The target is the head-tail connector protein of Paenibacillus larvae.

Target sequence: GDQTLSTLLESAKEYLANTGVKESNNYLYKLAVMVWVSIYYEMDDRTLDKLKQSLQTMILQLREVPAT

Starting minibinder sequence: NSDEDLKEAEDKFFVASIEIFLKAKKESRKVSKKIGGKVSDNPEAVKRIRAIFERLLPEGYKEARKYGFKPKDVPPIDEGMEMAVKLMINILN

A model of the two together, with the target as the first chain:
């Protein structure tokens, strides 16, 4: 429920920080968090590979944009 | 009204947004199942997925108001919607 998603939200922020992506109000950052949580919350096998691929793309894009 | 209270409200809104994304994903996956190729190559599939987000994203803004956010405090709905739709099409391709 809500408590579980809140815990995953904090974990997603920590994961992204460890890859060099700082927390921001950038909507791409917010989508990257949503993708990370989707991977670990639903574990939907049909979309899993594409979610992981999309996450990596978002991380690369977010590292190229200065944090503001 | 401490910084901790504001962070908690932002996190709850973020959680509500995640729930809406997951719901949109479930609905969009049903659209994807009916085609024999890439979603991005099927304009009707793209249109249906966009319509799913157009229906569901206002629910997220309704949740934002529950937690005290005003329109100026949330991203513009059109920009967020287009980014989310593009993401959904990519993960269903």
């Amino acid at each position: 429920g809500d408590q579980t998603l809140s815990t995953l939200l904090e974990s997603a922020k920590e994961y992204l920080a460890n890859t060099g992506v700082k927390e921001s109000n950038n909507y791409l950052y917010k989508l990257a968090v949503m993708v990370w949580v989707s991977i670990y919350y639903e574990m939907d096998d049909r979309t899993l590979d594409k979610l992981k691929q999309s996450l990596q793309t978002m991380i690369l894009q977010l590292r190229e944009v200065p944090a503001t | 009204n401490s910084d901790e209270d504001l962070k908690e409200a932002e996190d709850k809104f973020f959680v509500a947004s995640i729930e809406i994304f997951l719901k949109a994903k479930k609905e969009s996956r049903k659209v994807s199942k009916k085609i024999g190729g890439k979603v991005s190559d099927n304009p009707e599939a793209v249109k249906r997925i966009r319509a799913i987000f157009e229906r569901l994203l206002p629910e997220g803004y309704k949740e934002a108001r529950k937690y005290g956010f005003k329109p100026k405090d949330v991203p513009p709905i059109d920009e967020g919607m287009e980014m989310a739709v593009k993401l959904m099409i990519n993960i269903l391709n």

All structures and binding outcomes here are predicted by computation, not measured.

The first candidate, Gly80Ile, is predicted to bind worse than its parent, the starting design. Gly80, in helix 3 of the binder, only grazes the target's Tyr27, and isoleucine finds no lasting contact there. The added bulk buys no packing and may crowd a spot suited to a small residue, so glycine stays.

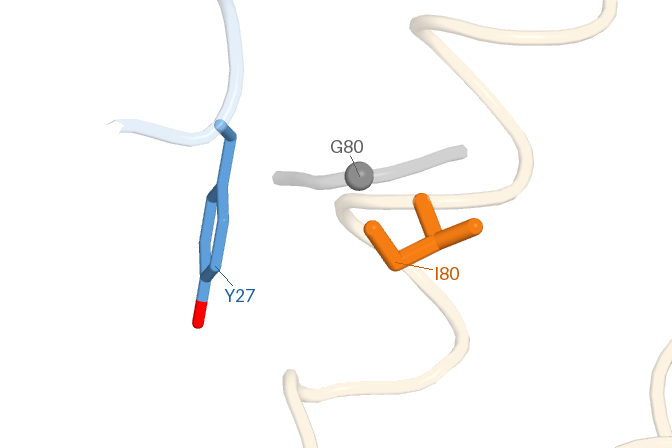
Gly80Ile beside target Tyr27, with the old residue in gray, the new side chain in orange and the target in blue. Throughout, dashed lines are the polar contacts of just the one model drawn; the text counts only contacts that most of the models share.

In this model, Glu19Lys appears to leave the binder better at binding the target. Both side chains rest against target Leu5 from helix 1, but lysine also forms a salt bridge with target Asp2. The likely benefit is a complementary charge gained without giving up nonpolar contact. This candidate becomes the parent.

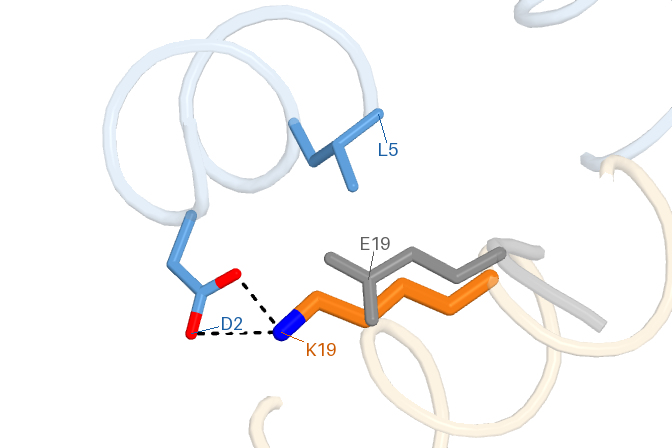
Glu19Lys with target Asp2 and Leu5.

Ile18Leu seems to diminish predicted affinity. In the parent, Ile18 of helix 1 lies against target Leu9 and Val37. Leucine keeps Val37 but trades Leu9 for the target's Leu5 and Met34, while binder Leu22 loses touch with target Glu42. Because the two side chains are isomers, the cost probably comes from shape, and Ile18 is retained.

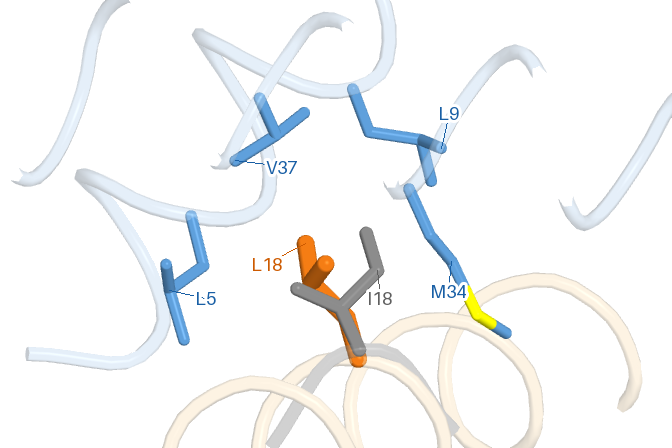
Ile18Leu among target Leu5, Leu9, Met34 and Val37.

If Leu22Trp is engineered into the parent, the target is expected to find it a looser partner. Leu22, a turn farther along helix 1, meets target Ser38, Tyr41 and Glu42. Tryptophan reaches the target's Leu5, Val37 and Tyr41 and hydrogen-bonds to Ser38, but binder Ile18 parts from target Leu9. The large ring may disturb the neighboring fit, and it is not kept.

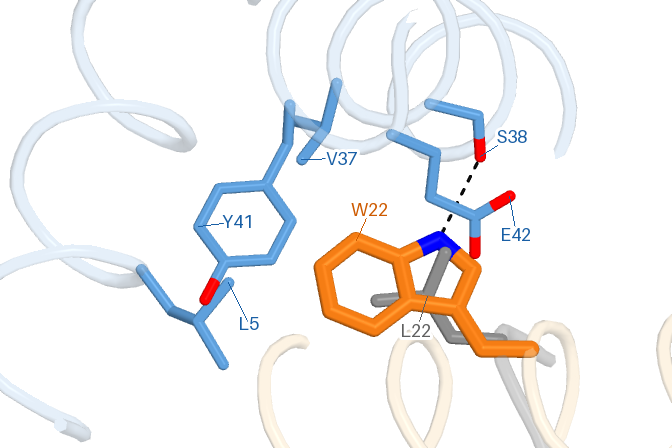
Leu22Trp with target Leu5, Val37, Ser38, Tyr41 and Glu42.

Versus the parent, Lys19Phe is predicted to bind far worse. The salt bridge to target Asp2 and the packing against target Leu5 both disappear, and the ring finds no stable partner. New contacts elsewhere, from binder Leu87 to target Leu31 and binder Ile91 to target Thr47, do not compensate. The site appears to favor a flexible, positive side chain, and lysine stays.

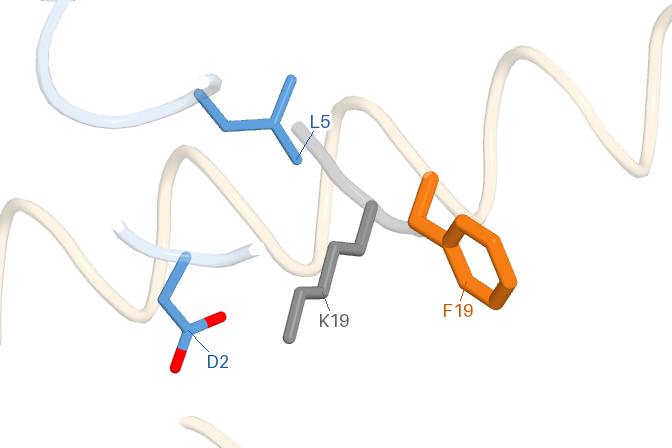
Lys19Phe with target Asp2 and Leu5.

In the model, Lys7Arg leaves the binder about as good at binding the target as before. Lys7, early in helix 1, sits near the like charge of target Lys13, whereas arginine just brushes target Glu23. Keeping the positive charge without forming a firm new interaction plausibly changes little. The parent is unchanged.

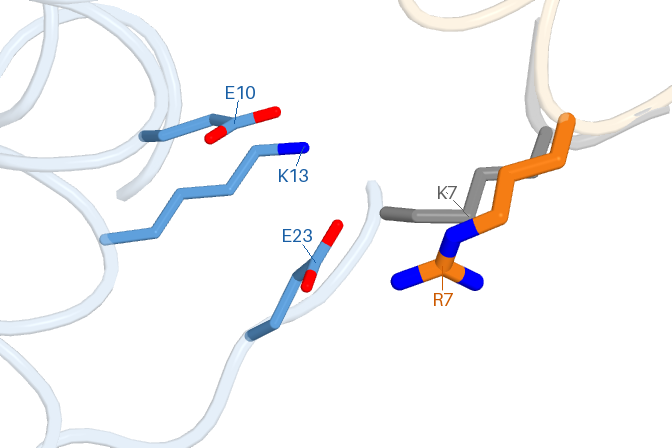
Lys7Arg near target Glu10, Lys13 and Glu23.

Phe21Arg seems to diminish computed affinity sharply. Phe21, in helix 1, normally leans on target Met34, a favorable pairing of an aromatic ring with a sulfur-containing side chain. The candidate cannot be placed reliably on the target, so its contacts cannot be read. A charged group may be poorly tolerated at this nonpolar spot, and Phe21 remains.

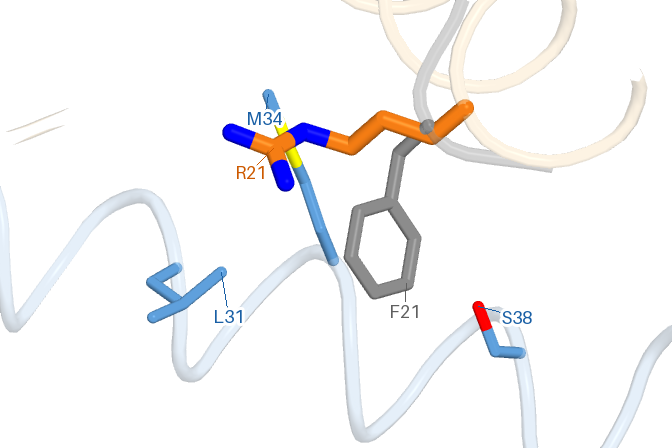
Phe21Arg with target Leu31, Met34 and Ser38.

With Leu87Ile, the target is expected to find the binder a much looser partner. Leu87 in helix 3 contacts target Val35 and Met58; isoleucine keeps Met58 but exchanges Val35 for Leu31. Binder Ile18, Phe21 and Ile91 also change partners, with Phe21 moving from target Met34 to Ser38. Branching closer to the backbone may therefore shift how both helices sit. Leucine is retained.

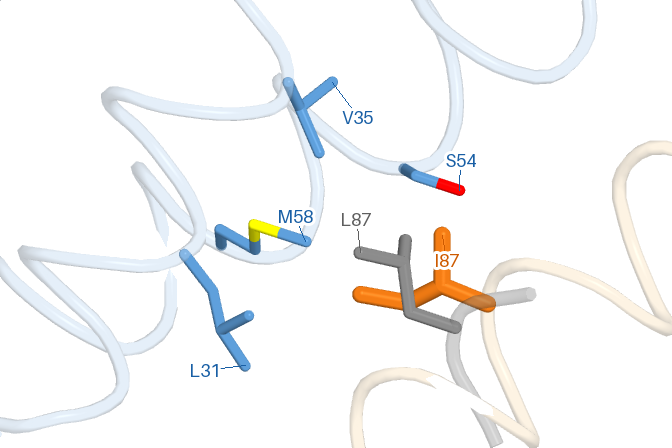
Leu87Ile among target Leu31, Val35, Ser54 and Met58.

Compared with the parent, Asn90Asp is predicted to bind about equally well. Asn90, in helix 3, hydrogen-bonds to target Ser54, while aspartate makes only glancing contact with target Lys50 and Ser54. That hydrogen bond may be worth little, or a weak attraction to the lysine may offset its loss. The substitution is not carried forward.

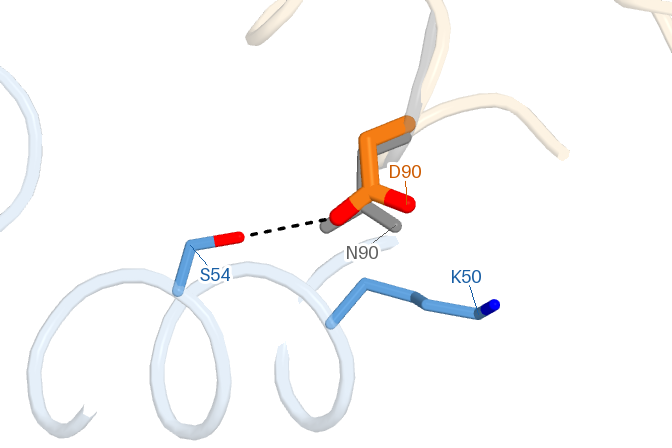
Asn90Asp beside target Lys50 and Ser54.

Modelled together, Asp11Glu and Phe21Met appear to leave the binder far worse at binding the target. In helix 1 of the parent, Asp11 touches target Leu9 and forms a salt bridge with Lys13, despite the nearby negative charge of target Glu10, while Phe21 covers target Met34. No dependable arrangement of the complex emerges for this candidate. The pair is dropped, and this result alone cannot assign the loss to either substitution.

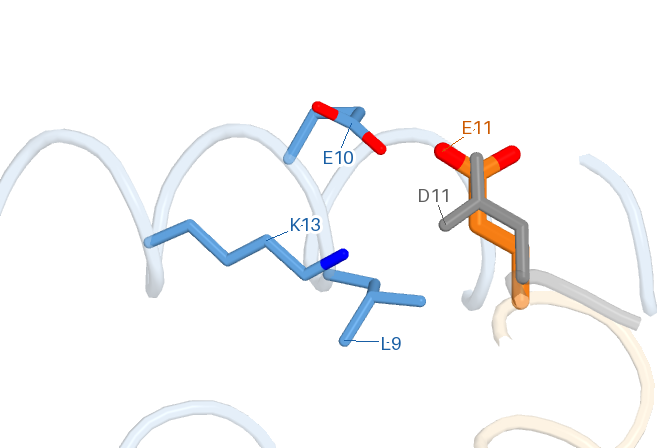
Asp11Glu, from the candidate that also carries Phe21Met, with target Leu9, Glu10 and Lys13.

Lys25Trp seems to reduce predicted affinity greatly. Lys25, in helix 1, forms salt bridges with target Glu42 and Asp44 and lies against Thr47. Tryptophan gives up the bridges, hydrogen-bonds to Glu42 and contacts the target's Thr47 and Leu51, while binder Leu22 loses its contact with Glu42. Lost charge pairing, an awkwardly large ring or both could outweigh the contacts gained here and elsewhere. The parent stands.

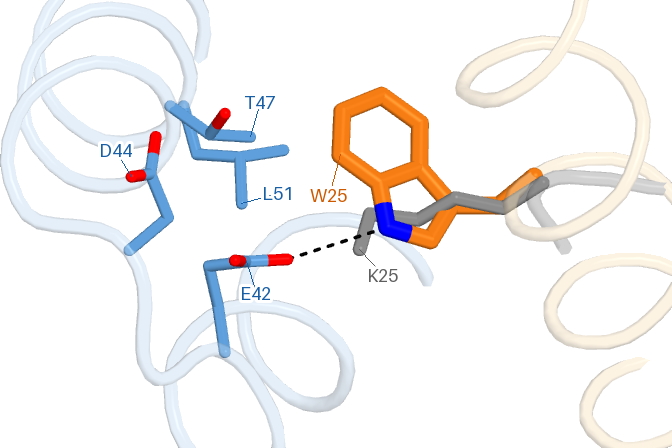
Lys25Trp with target Glu42, Asp44, Thr47 and Leu51.

If Leu22Ile is introduced, the binder is expected to become a looser partner for the target. Isoleucine holds on to target Tyr41 but no longer reaches Ser38 or Glu42, and binder Ile18 shifts from target Leu9 to Met34. Since both a larger residue and an isomer fare worse, position 22 seems to depend on the particular shape of leucine, which is kept.

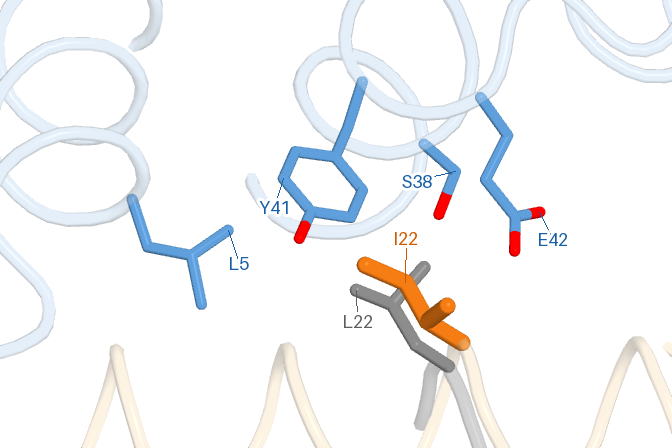
Leu22Ile with target Leu5, Ser38, Tyr41 and Glu42.

Versus the parent, the candidate combining Phe14Met and Asp78Glu is predicted to bind better. Phe14, in helix 1, contacts target Leu9, Lys13, Lys30 and Val33; methionine exchanges Lys13 for Met34 and keeps the rest. Target Leu31 also passes from binder Met83 to binder Leu87. Position 78, in helix 3, has no persistent target contact with either side chain. A flexible methionine settling into the nonpolar surface is a plausible explanation, but neither substitution is tested alone. Both enter the new parent.

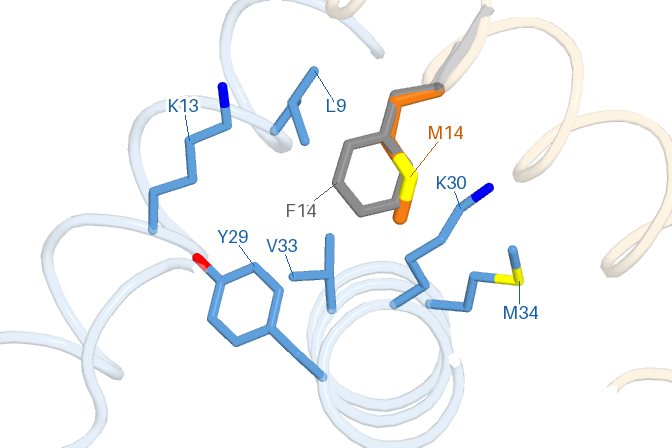
Phe14Met among target Leu9, Lys13, Tyr29, Lys30, Val33 and Met34.

In this model, Lys25Phe appears to improve binding to the target. The lysine's salt bridge to target Glu42 and hydrogen bond to Thr47 give way to a ring nestled against the target's Ser38, Thr47 and Leu51. Binder Arg29 now pairs with Glu42 and binder Met83 regains target Leu31, although binder Leu22 loses Ser38. Phenylalanine may fit where tryptophan is too large, with Arg29 taking over the charge pairing, though the two rings are tested in different parents. This candidate becomes the parent.

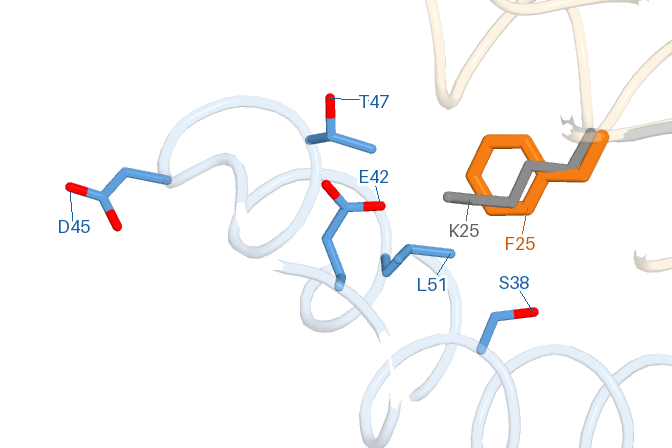
Lys25Phe with target Ser38, Glu42, Asp45, Thr47 and Leu51.

Ile18Leu with Pro75Lys seems to lower predicted affinity. Leucine adds target Leu9 and Met34 to the existing contact with Val37. Pro75, in a binder loop, rests on target Asn25 and Tyr27 and makes a backbone hydrogen bond to Tyr27, none of which lysine maintains. Losing this loop contact may matter, but Ile18Leu alone is already unfavorable in an earlier parent, so the cost cannot be apportioned. Neither is kept.

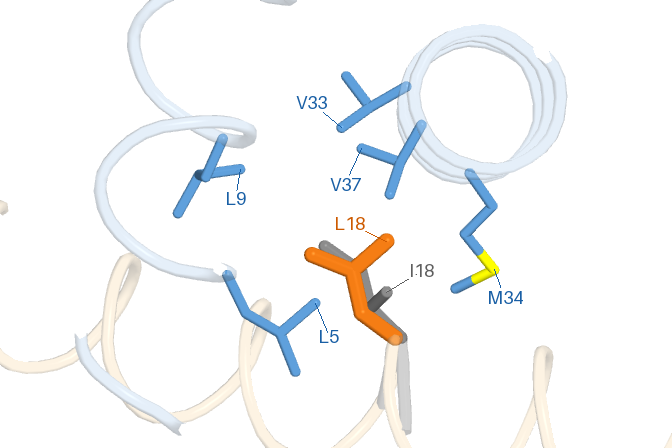
Ile18Leu, from the candidate that also carries Pro75Lys, with target Leu5, Leu9, Val33, Met34 and Val37.

If Phe25His and Ala84Ile are engineered in together, the target is expected to find the binder a looser partner. Histidine only skims target Glu42 and Thr47, abandoning the phenyl ring's packing. In helix 3, isoleucine turns alanine's faint contact with target Leu31 into a full one. Elsewhere, binder Met14 loses target Met34, and binder Pro75 loses its hydrogen bond to target Tyr27. Poorer packing at position 25 may contribute, although its effect is not isolated, and the pair is set aside.

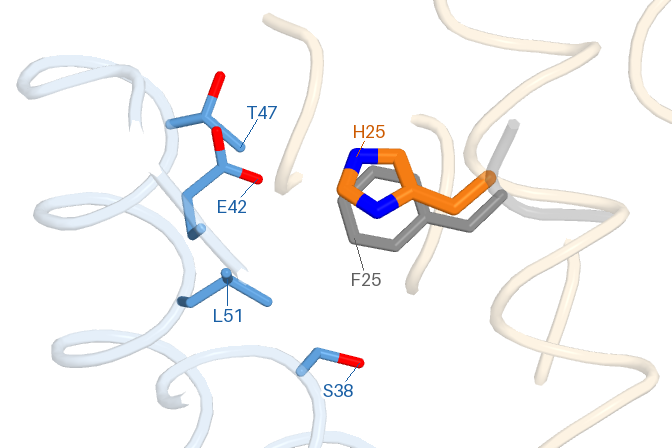
Phe25His with target Ser38, Glu42, Thr47 and Leu51.

Relative to the parent, Phe21Asn with Phe25His is predicted to bind worse. Asparagine still touches target Met34 and adds a hydrogen bond to Ser38, but histidine again makes only marginal contacts and misses target Leu51. The hydrogen bond from binder Pro75 is also lost again. Smaller, more polar residues seem to be poor replacements for these two phenyl rings, though their separate effects are unknown. Both phenylalanines stay.

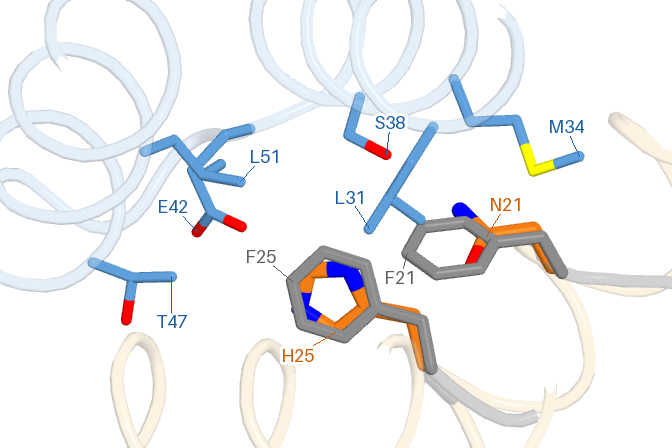
Phe21Asn and Phe25His with target Leu31, Met34, Ser38, Glu42, Thr47 and Leu51.

Modelled alone, Asp11Glu appears to leave the binder no better or worse at binding the target. Glutamate loses the contact with target Leu9 and the salt bridge to Lys13, and remains near target Glu10. However, it escapes the like charge of target Glu23, and binder Lys7 is no longer close to target Lys13, so losses and reliefs may cancel. The result points to Phe21Met as the likelier cause of the earlier paired loss, although the parent has since changed. Asp11 is retained.

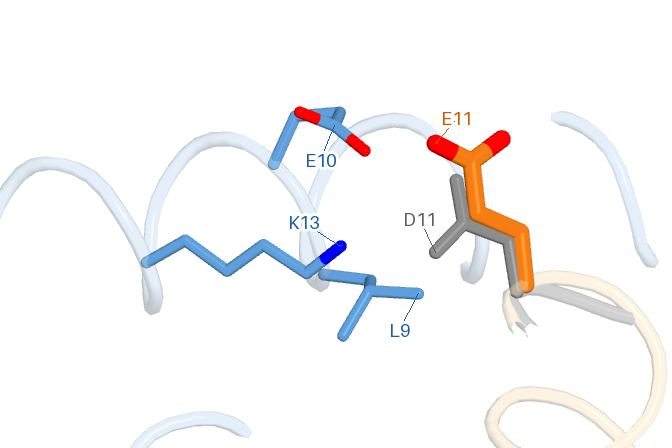
Asp11Glu with target Leu9, Glu10 and Lys13.

The best design carries Phe14Met, Glu19Lys, Lys25Phe and Asp78Glu. It is predicted to bind far better than the starting design, and its interface is modelled with confidence.

Final sequence: NSDEDLKEAEDKFMVASIKIFLKAFKESRKVSKKIGGKVSDNPEAVKRIRAIFERLLPEGYKEARKYGFKPKDVPPIEEGMEMAVKLMINILN

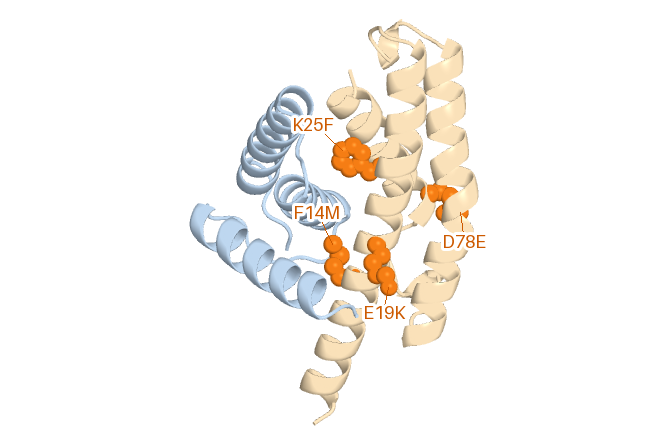
The whole final complex, with the target in pale blue, the binder in pale orange and the side chains that differ from the start as orange spheres.

Against this target, the predictions favor a closely fitted nonpolar face bordered by complementary charges. On binder helix 1, Met14 lies against target Leu9, Lys30, Val33 and Met34, though its benefit is seen only together with Glu78. Binder Ile18 meets target Val37, Phe21 meets target Met34 and Leu22 meets target Tyr41, while a phenyl ring at position 25 covers target Ser38, Thr47 and Leu51. Positive side chains suit the acidic borders, where binder Lys19 pairs with target Asp2 and binder Arg29 with target Glu42.

On helix 3, nonpolar Met83, Leu87 and Ile91 extend the interface over the target's Tyr27, Leu28, Leu31, Val35, Leu51 and Met58, and the binder's loop residue Pro75 also holds Tyr27. Conservative substitutions at binder positions 7, 11 and 90 make little predicted difference. The predictions disfavor exchanging leucine and isoleucine at 18, 22 or 87, as well as tryptophan at 22 or 25, phenylalanine at 19, arginine at 21 and isoleucine at 80. Methionine or asparagine at 21, histidine at 25 and lysine at 75 are also suspect, on the weaker evidence of paired substitutions. Across the nonpolar face, a side chain of matching shape appears to count for more than extra bulk or extra contacts.